Q: What surface does this nanobody cover on its target, Immunity protein 22 from Bacillaceae?

Target: MEQIGYVSLWIGKFSTSEELEKYLLVAYTEDGDAVPSQFEKDFKVDYFDEDFSEAHYANQDMRKLSHLLEGCSYDDVVIPNFVEKYREYLPDGFNSMILIYDFQHNKKSDNEIKGVKYLGSIRYE

Starting nanobody: QVQLQESGGGLVQAGGSLRLSCAASGSIFSIKAAGWYRQAPGKQRELVAHSSVRRPPKYADSVKGRFTISRDNAKNTVYLQMNSLKPEDTAVYYCNANIRLASGFNHMYWGQGTQVTVSS

A: It covers an exposed strand and a neighboring hydrophobic pocket, bordered by acidic loops and helices. All structures and outcomes here are computed, and none is measured. Numbering is sequential along each chain, following no antibody scheme.

Q: What happens with asparagine 98 to leucine plus serine 103 to arginine, in CDR3?

A: The original residues touch target Glu54 and Tyr28, respectively. The calculation favors this variant, which becomes the current lead. Leu98 stays against Glu54, while Arg103 keeps Tyr28 and adds a backbone hydrogen bond to target Val26 and a salt bridge to Glu50. Charge pairing plausibly contributes, but neither substitution is isolated.

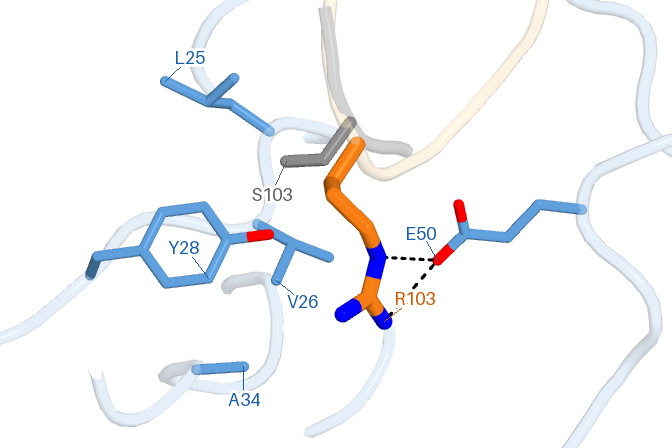
Serine 103 (gray) to arginine (orange), with target residues including Val26, Tyr28 and Glu50 in blue. Dashes in these pictures mark polar contacts in a single prediction; the description keeps to bonds found in a majority of the models.

Q: And arginine 54 to serine in CDR2, with tyrosine 109 to glycine in CDR3?

A: Arg54 rests on target Phe52, and Tyr109 hydrogen-bonds to target Glu21. The pair is predicted to weaken binding. Neither replacement holds a lasting contact, probably because both are too short.

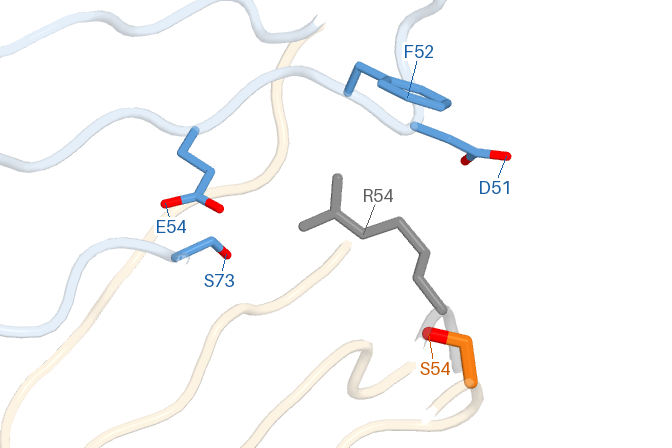
Arginine 54 to serine, with target Asp51, Phe52 and Glu54.

Q: What about asparagine 96 to glutamate, in CDR3?

A: Asn96 hydrogen-bonds to the backbone of target Gly71. The substitution is predicted to be neutral and is not kept. Glutamate lies against Gly71 without that bond, suggesting it is dispensable.

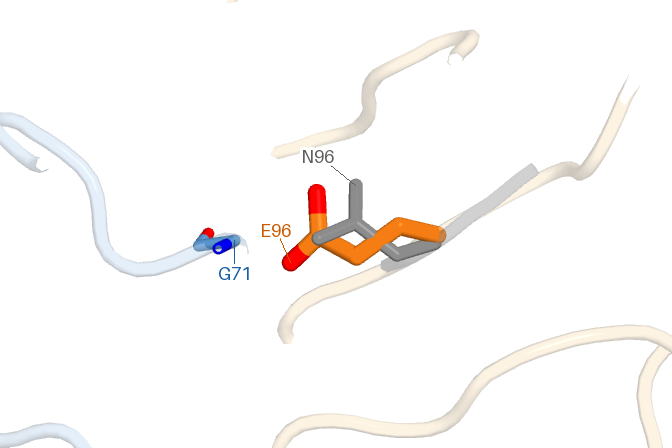
Asparagine 96 to glutamate, with target Gly71.

Q: How about leucine 98 to phenylalanine with arginine 103 to serine?

A: Leu98 touches target Glu54, while Arg103 engages target Val26, Tyr28 and Glu50. This variant is expected to hurt. Phe98 reaches additional target residues, Gly71, Cys72 and Met97, but Ser103 touches only Leu25. Losing arginine's interactions may outweigh the gain, or the ring may fit poorly.

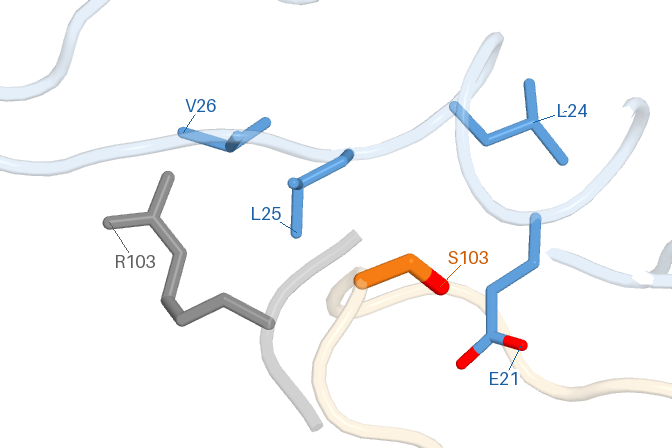
Arginine 103 to serine, with the old binder overlaid on the new pose near target Leu25 and Val26.

Q: What does asparagine 106 to glycine do?

A: This CDR3 residue hydrogen-bonds to the target backbone at Glu50, Ser53 and Ala55. The calculation disfavors the substitution. Glycine pairs with the strand at Ser53 and Ala55, but the side-chain bonds vanish and binder Arg103 loses target Val26. Asparagine probably helps position the loop.

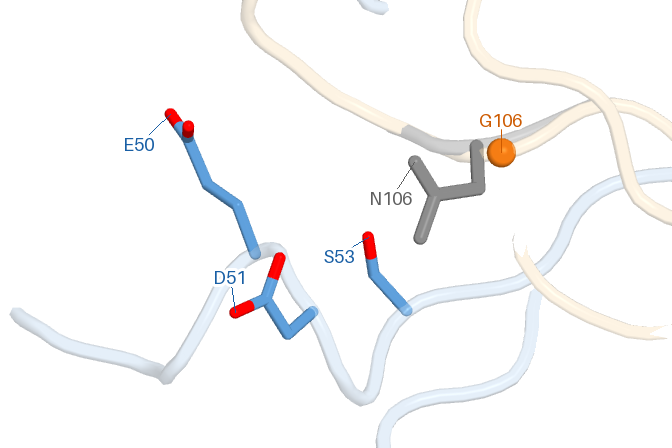
Asparagine 106 to glycine, with target Glu50, Asp51 and Ser53.

Q: And arginine 54 to lysine?

A: Arg54 lies against target Phe52. The prediction is neutral, so the current lead stands. Lysine only grazes Phe52, hinting that close packing there is unnecessary, at least while the positive charge remains.

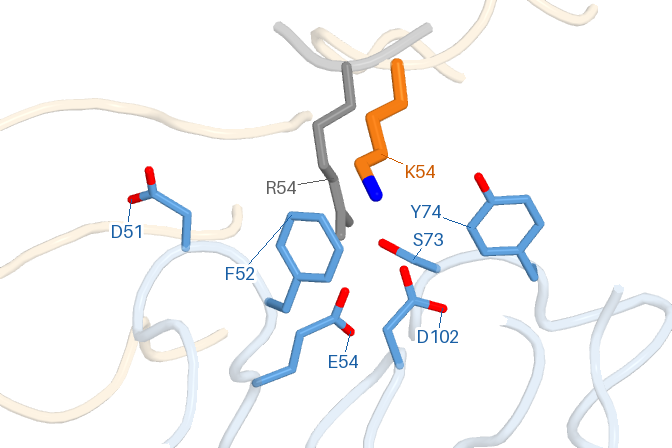
Arginine 54 to lysine, with target Phe52, Glu54 and Tyr74.

Q: What about lysine 58 to arginine, in CDR2?

A: Lys58 forms a salt bridge with target Asp76. Arginine is predicted to strengthen binding and joins the current lead. It pairs with both Asp75 and Asp76 and hydrogen-bonds to the target's Ser73 backbone, while binder Arg55 also gains bonds to Ser73 and Asp76. The broad guanidinium group likely serves more partners than lysine's amine can.

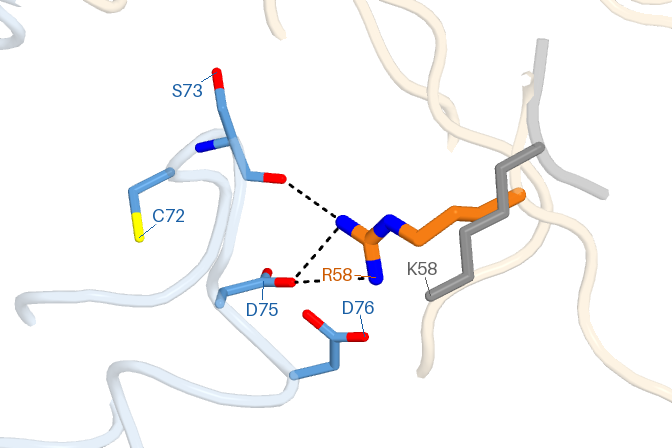
Lysine 58 to arginine, with target Ser73, Asp75 and Asp76.

Q: How do leucine 101 to lysine and arginine 103 to tyrosine fare?

A: In CDR3, Leu101 touches target Glu21, and Arg103 engages target Val26, Tyr28 and Glu50. The pair is expected to make little difference and is set aside. Lys101 forms a salt bridge with Glu21, while Tyr103 lies against Val26 and Tyr28 but loses Glu50. One charge pair may compensate for the other.

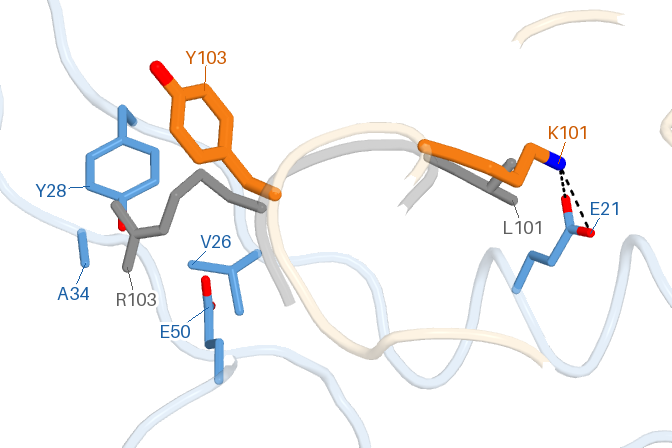
Leucine 101 to lysine and arginine 103 to tyrosine, with target Glu21, Val26, Tyr28 and Glu50.

Q: And glycine 104 to leucine, in CDR3?

A: The Gly104 backbone hydrogen-bonds to target Glu50. Leucine is strongly disfavored by the calculation. It touches target Val26, Phe48 and Glu50, but that hydrogen bond disappears, as does binder Arg103's backbone bond to Val26. The loop probably needs glycine's small size or conformational freedom.

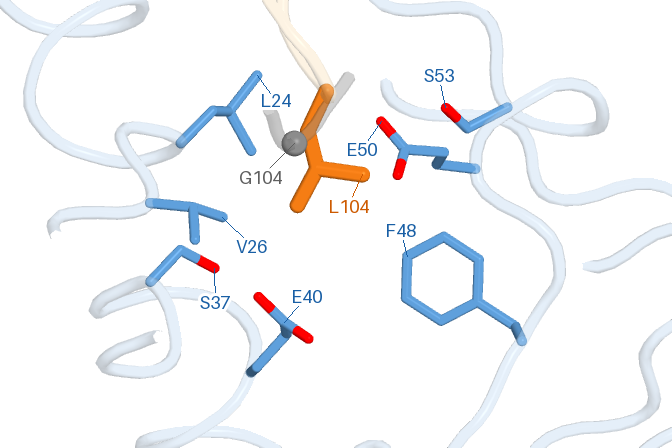
Glycine 104 to leucine, with target Val26, Phe48 and Glu50.

Q: What comes of tyrosine 109 to aspartate?

A: Tyr109 hydrogen-bonds to target Glu21. The variant is predicted to be highly deleterious. Aspartate finds no stable partner, and binder His107 loses target Leu20. Shorter reach and repulsion from Glu21 are plausible causes.

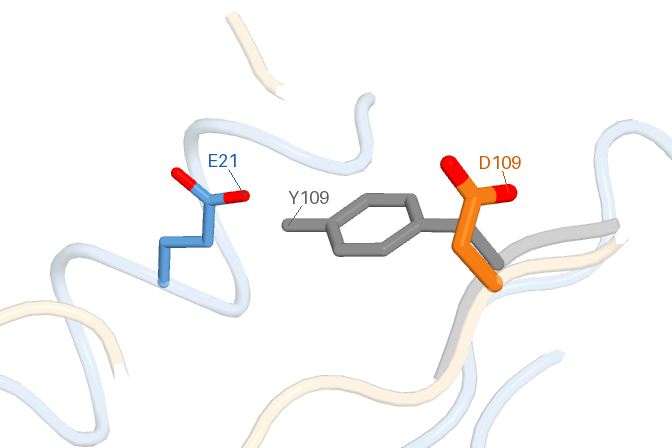
Tyrosine 109 to aspartate, with target Glu21.

Q: What about arginine 55 to glutamine, in CDR2?

A: Arg55 touches target Tyr74, bonds to the Ser73 backbone and pairs with Asp76. The substitution is predicted to weaken binding. Glutamine retains only Tyr74, and binder Arg58 also loses its Ser73 bond. This acidic patch appears to prefer a positive partner.

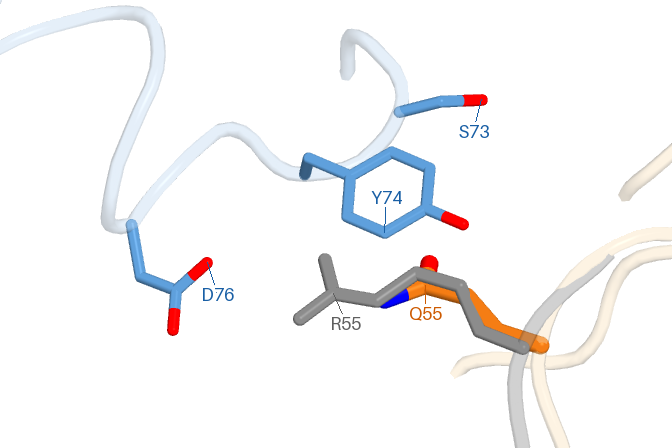
Arginine 55 to glutamine, with target Ser73, Tyr74 and Asp76.

Q: And histidine 50 to asparagine, also in CDR2?

A: His50 sits against target Ser73. The calculation favors neither version, so histidine stays. Asparagine merely brushes target Asp75, and binder Arg58 loses its Ser73 bond, suggesting that neither Ser73 contact is essential.

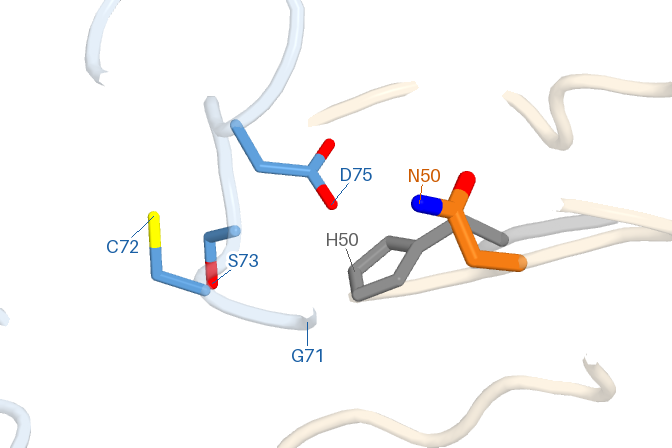
Histidine 50 to asparagine, with target Ser73 and Asp75.

Q: How about arginine 54 to aspartate with methionine 108 to isoleucine?

A: In the current lead, Arg54 touches target Phe52, Tyr74 and Tyr101 and forms a salt bridge with Glu54. Met108, in CDR3, bonds through its backbone to target Ala55 and His56 and touches Gly71. The combination is expected to hurt. Ile108 preserves the backbone bonds, but Asp54 disengages and framework Tyr37 loses its target contacts. Charge repulsion is plausible, though isoleucine's branching may also matter.

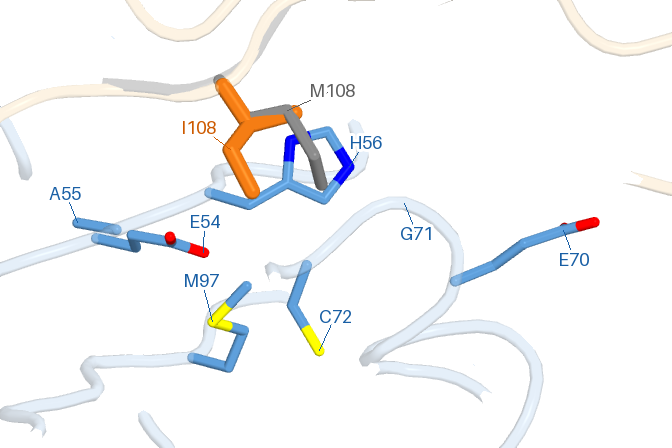
Methionine 108 to isoleucine, with target Ala55, His56, Gly71 and Cys72.

Q: What happens with leucine 98 to tyrosine plus phenylalanine 105 to aspartate?

A: Leu98 touches target Glu54. Phe105, in CDR3, fills the target pocket lined by Leu24, Phe39, Phe48, Ile98 and Ile100. Binding is predicted to weaken greatly. Tyr98 adds target Gly71 and Cys72, but Asp105 retains only Leu24. Trading a buried ring for a charge is the likeliest cause, although it is not isolated.

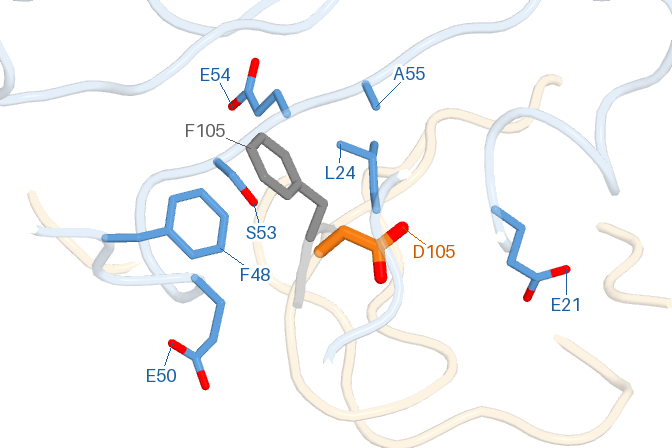
Phenylalanine 105 to aspartate, with target Leu24, Phe48 and Ala55.

Q: And arginine 54 to aspartate with leucine 98 to glycine?

A: Both original residues contact target Glu54, and Arg54 also meets the nearby aromatic rings. The variant is disfavored by the calculation. Neither replacement keeps a stable contact, and binder Arg55 trades target Asp76 for Asp102 and Glu125. Lost packing and reversed charge may both contribute.

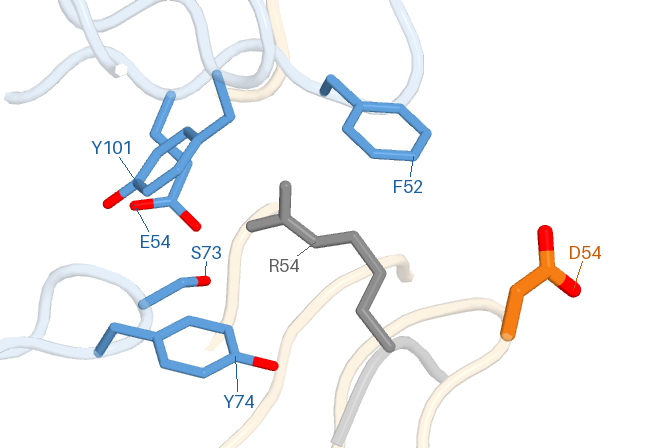
Arginine 54 to aspartate, with target Phe52, Glu54, Tyr74 and Tyr101.

Q: Which design comes out best overall?

A: It combines asparagine 98 to leucine, serine 103 to arginine and lysine 58 to arginine. The calculation strongly favors it over the start, and its interface is predicted with confidence.

Final nanobody: QVQLQESGGGLVQAGGSLRLSCAASGSIFSIKAAGWYRQAPGKQRELVAHSSVRRPPRYADSVKGRFTISRDNAKNTVYLQMNSLKPEDTAVYYCNALIRLARGFNHMYWGQGTQVTVSS

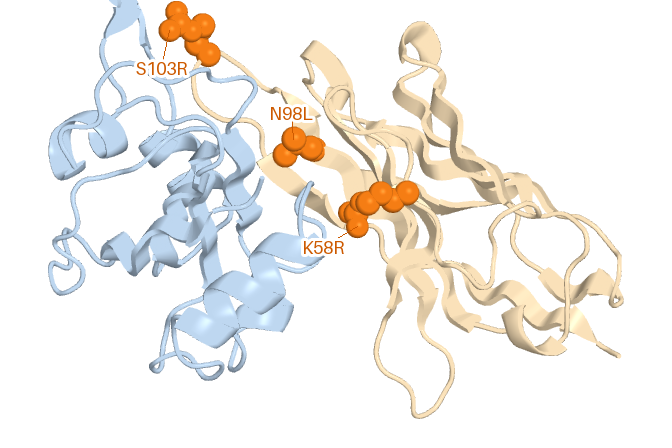
The final complex, with the target pale blue, the binder pale orange and the substituted side chains as orange spheres.

Q: What does this target want from a binder?

A: The predictions favor a hydrophobic anchor with positive charges around it. On the binder, that means Phe105 in the pocket, Gly104 beside it, Asn106 and the backbone of residue 108 bonding along the target strand, and Tyr109 reaching target Glu21. Arginines at 55 and 58 suit the target's Asp75 and Asp76 patch, and binder position 54 accepts arginine or lysine. Leu98 and Arg103 are favored together, though tyrosine can serve at 103 alongside Lys101.

The predictions argue against bulk at 104, removing the side chain at 106, neutralizing 55, and aspartate at 109 and probably at 54 and 105. Extra contacts offer no assurance of a gain when existing bonds are lost along the way.